# Variants of a minibinder against dTDP-4-dehydrorhamnose reductase

The target was dTDP-4-dehydrorhamnose reductase, a bacterial enzyme of rhamnose biosynthesis. Its site spanned helices, strands and loops, and mixed aromatic side chains with threonines, glycines and charged residues.

Target sequence: MTKHRVLVLGASGMAGHMMVRSLRQHKGYEVFGAARRDCPFVTDQLDVSDLTALRETLVRIKPDYVVNLAGALITQCKNEPESGIWLNSCLPHHLANFGREMDFRLIQLSTDCVFSGKAGQYVEDSLRDGDDNYARSKALGEVVNDYDLTIRTSKIGPELKPDGTGLMDWLFKQEGTITGYSQAYWSGVTTLEIARAVPHFIEQNITGLYHFAPSDKISKYELLKLLAEIWERPLEINAYADYKADKSLISTRTDFDYKVPTYREMLVRLKALMDENLDLYPHYNF

Starting minibinder, 84 residues: GSKPYKIKDGKLILHDPDFGIPFVFSREQLENIDNLSESQINALKKNPDDFEEDIDDLEEEVDDKDDKELLELARKIIKKAKKR

Predicted structure:
């Protein structure tokens, strides 16, 4: 069997490093990681905003798949809108065009933030009604065609940097009492679960647009309680019910044979991985 | 509303849009920046430079004297946090 050559963009980030690490455990893949910052998961230092360098990297690597996890987050999109538009909107379409030219398929990660959260339980053809710069730029960057794959999801996971900006990094720095929204709903996954799913998306030749989410939604309050329980954080967590939003996703597709685990199952598996890799995650040590 | 600040039970609540979580500040915390966690200070630093407009709007909606005093403490502590 011929190995799939996979290039991961954003390979030093929260999702990217987990993607490279997980895919490298799979015998069917030869995995390359690209990012601006060097780390054990980066094989090619690259600024994806440099189209000439990006093209040269793609020509040299000759990937069969490009997994794009590069992008700008909410604050960057607000403060630097041109940069946010380039990374979140323009880059995915450039990658799709390169894929036609060079014979690779794009796997683009999109977000539940394309939705405002007013309706909840969003399906694939729901109106993308998120109205901030991040939501709009990510919506414009969704590549939907018969060749490539866009995955809408939300994610949590550990970061390689000790001063990370993700929810898990924030939670592990808390002491005493925190508050969670009991009426704000989420249906995301761990970064490990996305990485575990990609080989299945590839092997089953899934294209177009897919909502990757557990079967049930969870409130932010219940998510925080579950995280604190599994990582044994001695926190008191109070509910705040006055903020209401539901960004939960529902998949209507029946052509993908994959069961997304429960929140507890995903988090227990993630914790086991982190416990086996303390050298990568010393800043999450308790 | 859609405003980032609210008052509930004598505490200031700041919505963090990045993760959709609230930061809650007691009066004691608003009175002294040394009583804030690093996480709380960082949340206050993230306020836009025009944050006083949001505080002014909330102050117009508040009738309670203790809540008005809480908002004045908030205004001062946000300025202190942004200087760090």
């Amino acid at each position: 069997m011929t190995k799939h050559r996979v290039l991961v963009l954003g390979a030093s980030g929260m999702a990217g490093h987990m993607m490279v690490r997980s895919l490298r455990q799979h015998k069917g893949y030869e995995v390359f990681g690209a990012a601006r910052r060097d780390c054990p998961f980066v094989t090619d230092q690259l600024d994806v905003s440099d189209l000439t360098a990006l093209r040269e990297t793609l020509v040299r690597i000759k990937p069969d798949y490009v997994v794009n996890l590069a992008g700008a987050l909410i604050t960057q999109c607000k403060n630097e809108p041109e940069s946010g538009i380039w990374l979140n909107s323009c880059l995915p379409h450039h990658l799709a065009n390169f894929g036609r030219e060079m014979d690779f398929r794009l796997i683009q990660l999109s977000t539940d933030c394309v939705f405002s959260g007013k309706a909840g339980q969003y399906v694939e053809d729901s109106l993308r009604d998120g109205d901030d710069n991040y939501a709009r730029s990510k919506a414009l960057g969704e590549v939907v065609n018969d060749y490539d794959l866009t995955i809408r999801t939300s994610k949590i996971g550990p970061e390689l940097k000790p001063d990370g900006t993700g929810l898990m990094d924030w939670l592990f720095k808390q002491e005493g009492t925190i508050t969670g929204y009991s009426q704000a709903y989420w249906s995301g996954v761990t970064t490990l679960e996305i990485a575990r799913a990609v080989p299945h998306f590839i092997e089953q030749n899934i294209t177009g647009l897919y909502h990757f989410a557990p079967s049930d939604k969870i409130s932010k309050y219940e998510l925080l309680k579950l995280l604190a329980e599994i990582w044994e954080r001695p926190l008191e967590i109070n509910a705040y019910a006055d903020y209401k939003a539901d960004k939960s996703l529902i998949s209507t597709r029946t052509d993908f044979d994959y069961k997304v685990p429960t929140y507890r199952e995903m988090l227990v598996r993630l914790k086991a991985l982190m416990d086996e890799n303390l050298d990568l995650y010393p800043h999450y040590n308790f | 509303g859609s405003k980032p600040y609210k008052i509930k039970d004598g505490k200031l609540i700041l919505h963090d849009p990045d993760f959709g979580i609230p930061f809650v500040f007691s009066r004691e915390q608003l009175e002294n920046i040394d009583n804030l966690s690093e996480s709380q200070i960082n949340a206050l630093k993230k306020n836009p430079d025009d944050f006083e407009e949001d505080i002014d709007d909330l102050e117009e909606e508040v009738d309670d004297k203790d809540d008005k005093e809480l908002l004045e403490l908030a205004r001062k502590i946000i300025k202190k946090a942004k200087k760090r």

All structures were computed, and every effect came from comparing predicted interfaces rather than from measurement. Each variant was made from the working design, the best one up to that point.

## The binder's strands and the target's aromatic residues

The first edit, H15->P, replaced a histidine in the binder's second strand that hydrogen-bonded to target Y181 and lay against Y181 and Y243. It rendered the binder far less potent in predicted binding. No reliable complex emerged. Proline lacks both the imidazole and a backbone NH, so it may have removed the contacts and disturbed the strand.

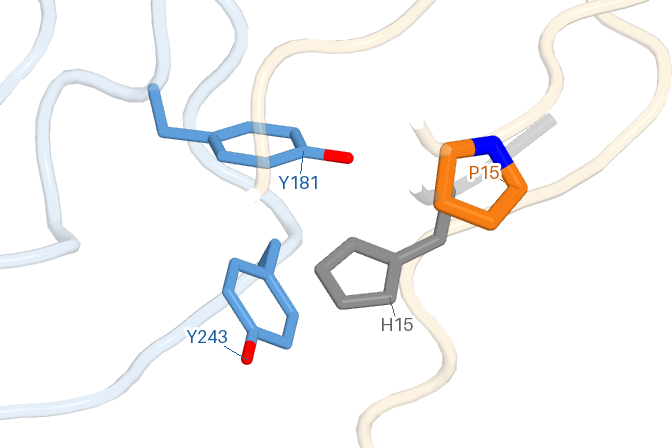
H15->P beside target Y181 and Y243, with the old side chain gray, the new one orange and target residues blue. In every panel, a dashed line is a polar contact in that particular model; the text follows the consensus of the predictions, so the two can differ.

In the third strand, I21->V shortened a side chain resting on target W170. The outcome for predicted binding was a decline. The binder could not be placed with confidence, suggesting that isoleucine's extra carbon helped it reach the indole ring.

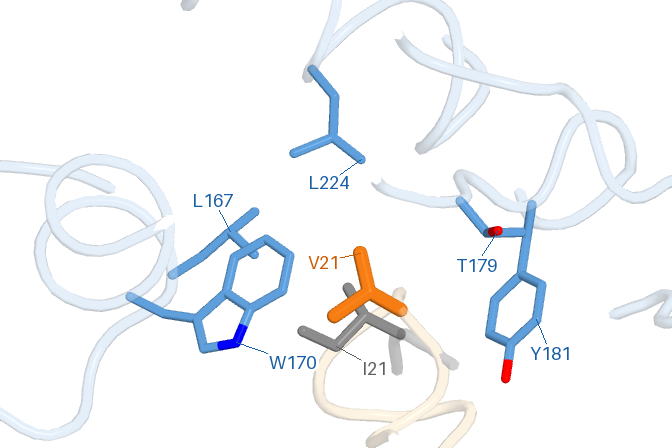
I21->V among target L167, W170, T179, Y181 and L224.

I13->R put a charge in the second strand, where isoleucine lay against target Y240. Predicted binding decreased. The pose became uncertain; a flexible, charged chain probably covered the tyrosine less well than a branched hydrocarbon.

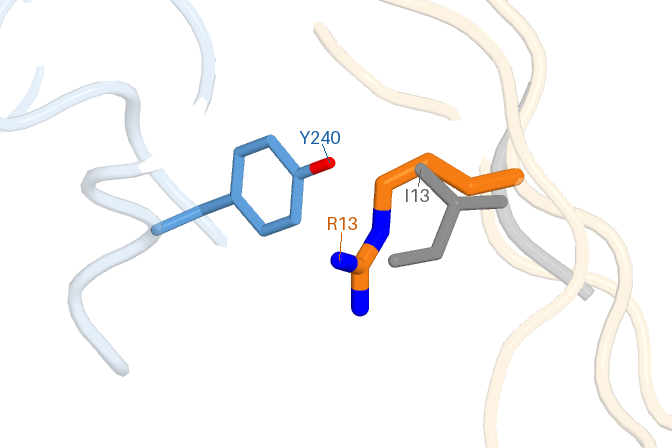
I13->R beside target Y240.

The next variant paired I13->M, again facing target Y240, with V24->K, where the third strand met target T179. Carrying both, the binder was greatly impaired in predicted binding relative to the working design. No dependable structure resulted, and the two effects could not be separated.

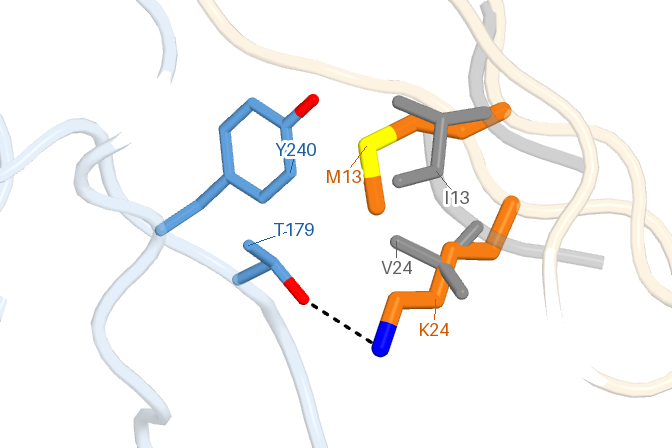
I13->M and V24->K with target T179 and Y240.

V24->N alone exchanged the valine on target T179 for a small amide. With it, the binder was expected to attach far less firmly. Its placement was unresolved. Valine favors strands and can pack against a threonine methyl group, and asparagine plausibly gave up both advantages.

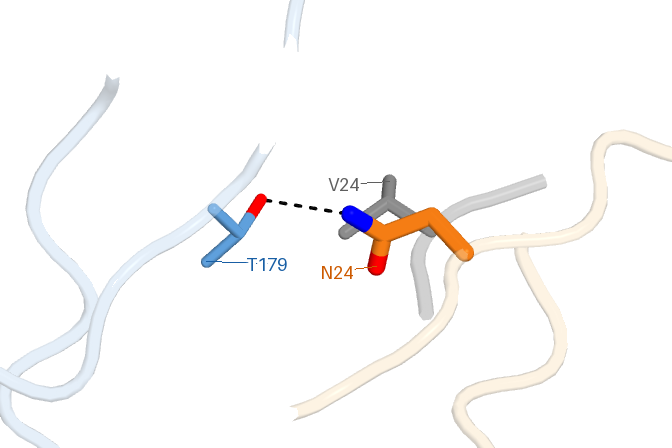
V24->N beside target T179.

F19->Y and P22->S came together. Binder F19, in a loop, touched target T165, G166 and L167 and hydrogen-bonded through its backbone to K220; binder P22 lay across target T179, G180 and Y181. This variant was predicted to bind far less tightly than the working design, which remained the starting sequence. No trustworthy pose was found. Either new hydroxyl might have been costly to bury.

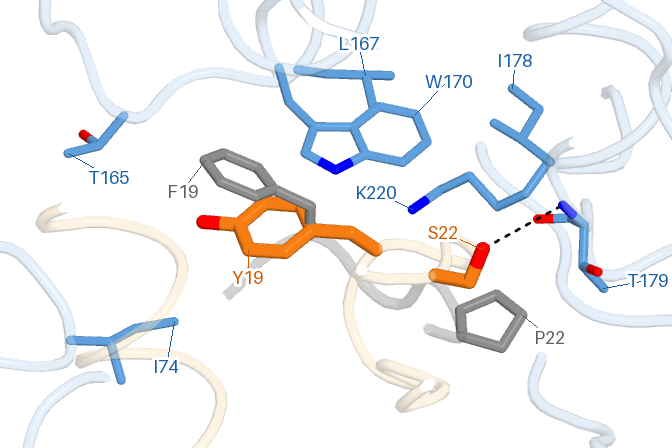
F19->Y and P22->S near target T165, L167, W170, T179 and K220.

## The N-terminal segment and neighboring strands

K6->G removed a first-strand side chain that only grazed target Y240. The edit made the binder far more potent in predicted binding and entered the working design. G6 itself still made little contact. However, binder S2 gained a hydrogen bond to the backbone of target K244, and binder P4 settled against target Y181 with a backbone hydrogen bond, while H15 lost its packing against target Y243. Glycine's flexibility may have let the N-terminus reach the surface.

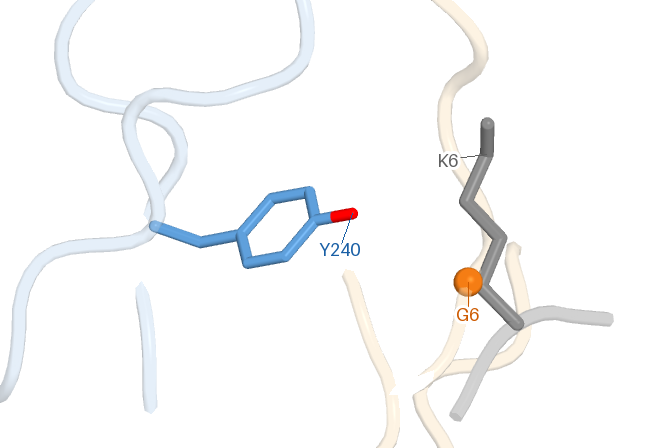
K6->G beside target Y240.

Two edits followed: G20->Y, at a third-strand glycine whose backbone hydrogen-bonded to target K220, and N47->E, at a loop residue brushing target T75. The result was a decline in modelled binding. Y20 leaned on target Y243 in place of the backbone bond, E47 remained peripheral, and binder S39 lost a hydrogen bond to target W170. The bulky ring may have shifted the binder, although neither edit was tested alone.

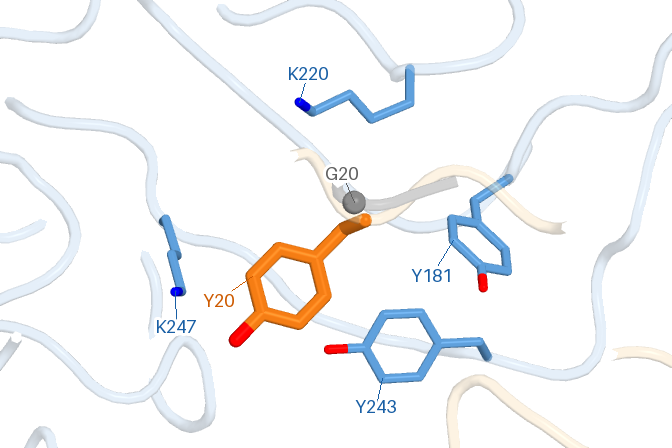
G20->Y among target Y181, K220, Y243 and K247.

K3->G trimmed an N-terminal lysine in marginal contact with target Y240, D242 and Y243. Computed binding showed a decrease. Binder I21 gained contact with target L167, but S2 lost its bond to target K244. Extra flexibility here perhaps loosened the end of the chain.

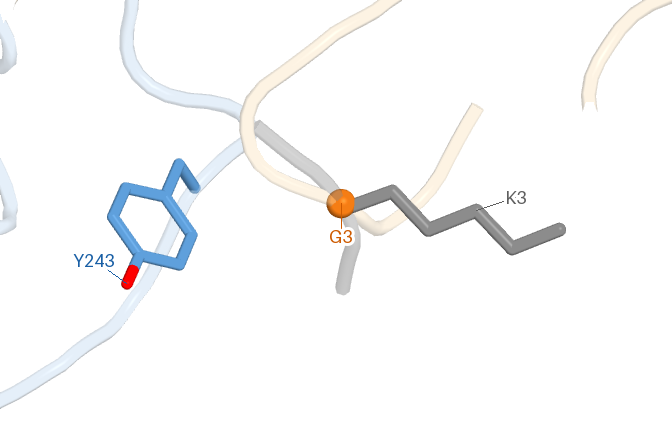
K3->G beside target Y243.

G6->Y and P22->H placed aromatic rings at the glycine near target Y240 and the proline covering target T179 to Y181. Relative to the working design, this binder was severely impaired in predicted binding. It had no reliable pose. Histidine may have crowded the target strand, or tyrosine may have taken away the freedom that glycine allowed.

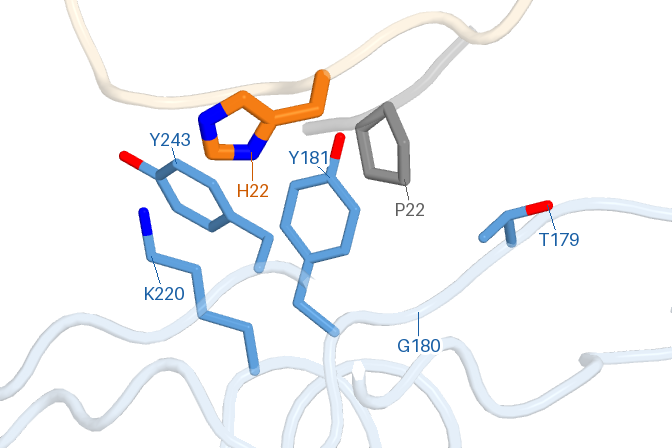
P22->H among target T179, G180, Y181, K220 and Y243.

I13->Q and P22->A altered the isoleucine on target Y240 and the same proline. Carrying the pair, the binder was expected to hold much less firmly. Q13 still met target Y240, while A22 reached target T179 and Y181 but no longer G180. New contacts, from the binder's K3 backbone to target Y240 and from D18 to target I74, evidently did not compensate. Poorer nonpolar packing at either edited position was a plausible cause.

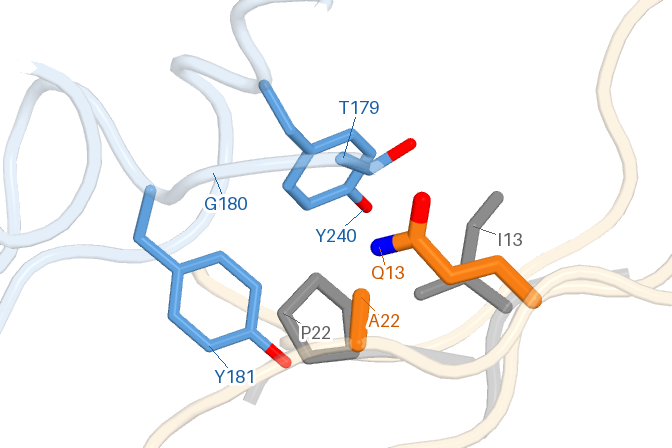
P22->A and I13->Q with target T179, G180, Y181 and Y240.

## The hairpin loop and the W170 patch

D18->R reversed the charge of a binder loop residue that hydrogen-bonded to target T75. This variant was predicted to bind more tightly than the working design, and replaced it. R18 only skimmed target T75, so the contacts did not explain the gain.

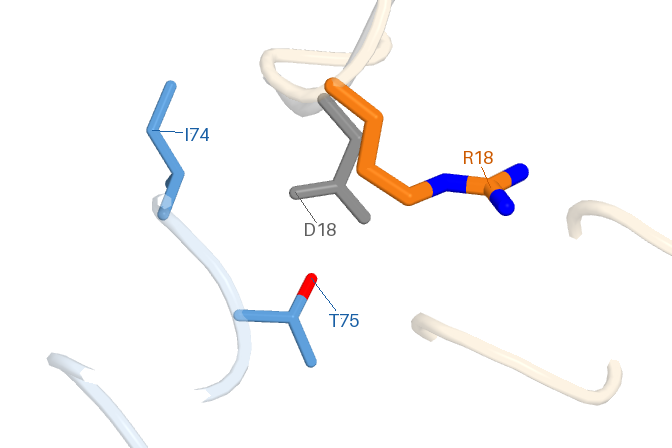
D18->R beside target I74 and T75.

F19->L and F23->Y changed two binder phenylalanines. F19 now lay against target T165, G166, L167 and W170, and F23, in the third strand, against W170. The pair rendered the binder more potent in predicted binding, and both edits were kept. L19 released target T165 but retained the other packing and the backbone bond to K220. Y23 stayed against target W170 and added a hydrogen bond to it, while binder S39 and N47 lost theirs to target W170 and T75, respectively. The new hydroxyl, a better-fitting leucine, or both may have helped.

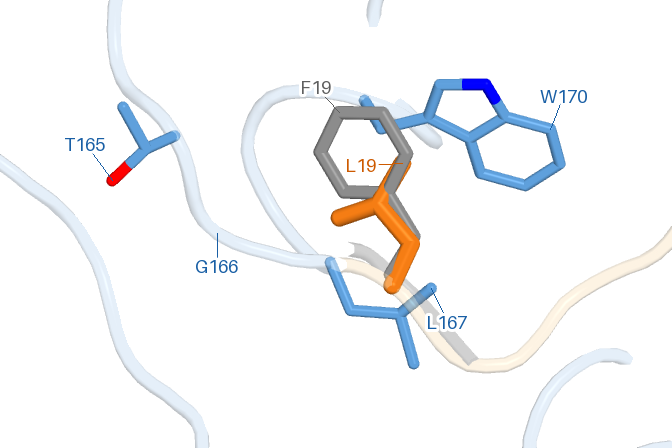
F19->L against target T165, G166, L167 and W170.

I13->M, facing target Y240, was then combined with L19->R, where leucine covered target G166, L167 and W170. The predicted outcome was a decline in binding. M13 kept its contact. R19 formed a salt bridge with target D169 and hydrogen bonds to the backbone of G164, T165 and G166, but left L167. Binder N47 regained its bond to target T75, and K8 lost packing against target D242. The polar contacts may not have repaid the cost of stripping water from arginine, though methionine could also have been responsible.

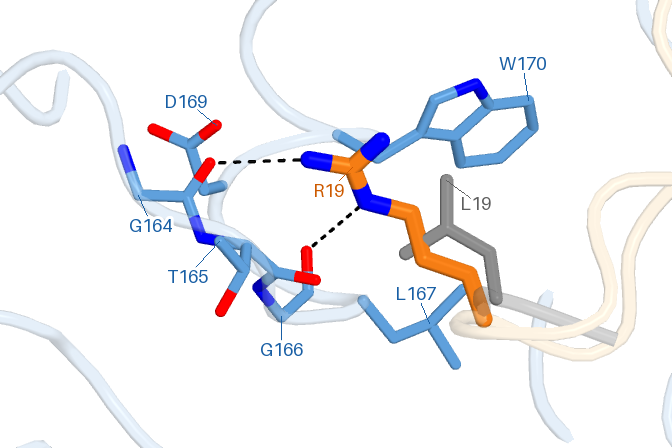
L19->R among target G164, T165, G166, L167, D169 and W170.

## The rim around target Y243

G20->D added an acid at a binder position that by now only brushed target Y181 and K220. Predicted binding showed essentially no change, and glycine was retained. D20 lightly touched the same residues and Y243, while binder H15 lost its hydrogen bond to target Y181, suggesting that this bond alone was not decisive.

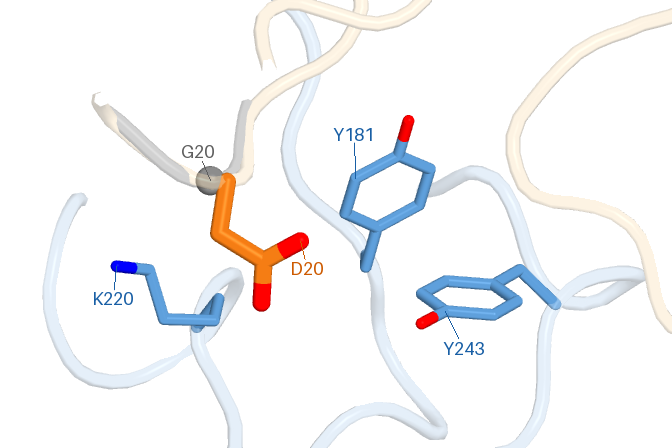
G20->D near target Y181, K220 and Y243.

K3->G was made again in the updated working design, where the lysine still skirted target Y240, D242 and Y243. Carrying it, the binder was comparatively impaired in modelled binding. The bond from binder S2 to target K244 disappeared again, supporting the inference that residue 3 helped position its neighbor.

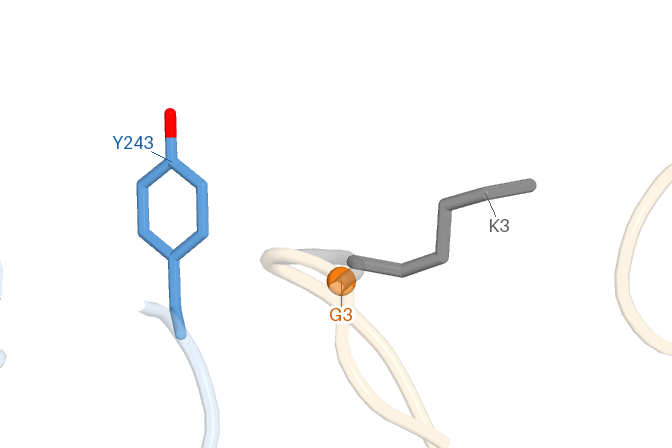
K3->G next to target Y243.

G20->Q placed a neutral amide at the glycine bordering target Y181 and K220. The binder was expected to attach with about equal firmness, and the edit was not kept. Q20 made only glancing contact with those residues and Y243, and binder K8 lost packing against target D242. The position apparently had room for a polar side chain but gained little from it.

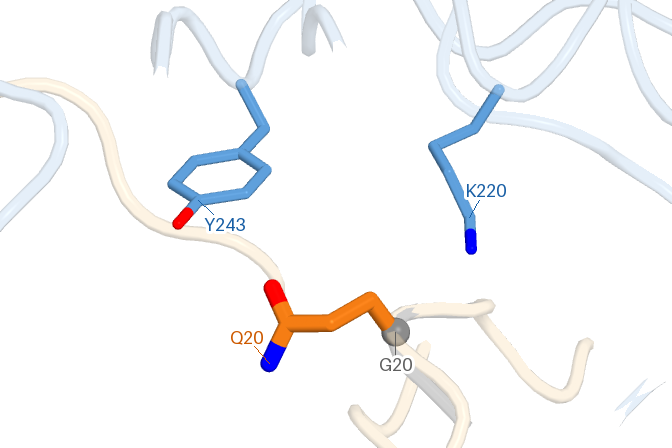
G20->Q near target K220 and Y243.

## The interface as a whole

The best design carried K6->G, D18->R, F19->L and F23->Y. Its interface was confidently modelled, and its predicted binding was far better than that of the start.

Final sequence: GSKPYGIKDGKLILHDPRLGIPYVFSREQLENIDNLSESQINALKKNPDDFEEDIDDLEEEVDDKDDKELLELARKIIKKAKKR

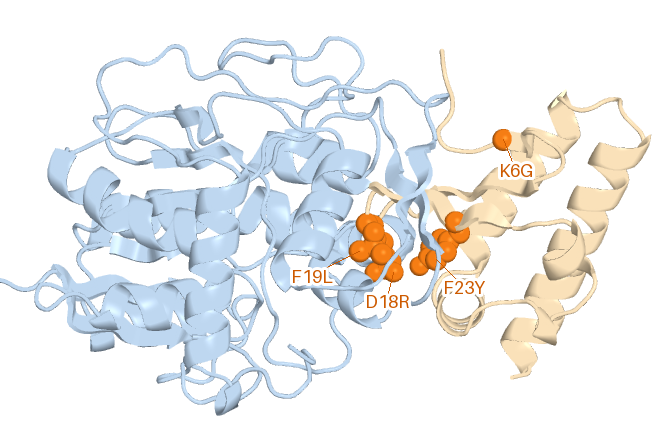
The final complex, with the target pale blue, the binder pale orange and side chains that differ from the start as orange spheres.

The predictions favored a largely nonpolar binder face: I13 on target Y240, P22 and V24 along the target strand around T179, and L19, I21 and Y23 around target W170, with Y23 also supplying a hydrogen bond. Binder H15 and P4 engaged target Y181. Polar contacts surrounded this center, including hydrogen bonds from binder S2 and S39 to target K244 and Q174, and salt bridges from binder K8 to target D242 and from binder D50 and E53 to target K78, although those binder residues were never varied.

The predictions also preferred glycine at binder position 6, lysine at 3 and arginine at 18, despite little direct contact, and tolerated aspartate or glutamine at 20. They disfavored glycine at 3, arginine at 13, proline at 15, valine at 21 and asparagine at 24. On the weaker evidence of paired edits, they also argued against replacing P22, or placing arginine at 19 or tyrosine at 20.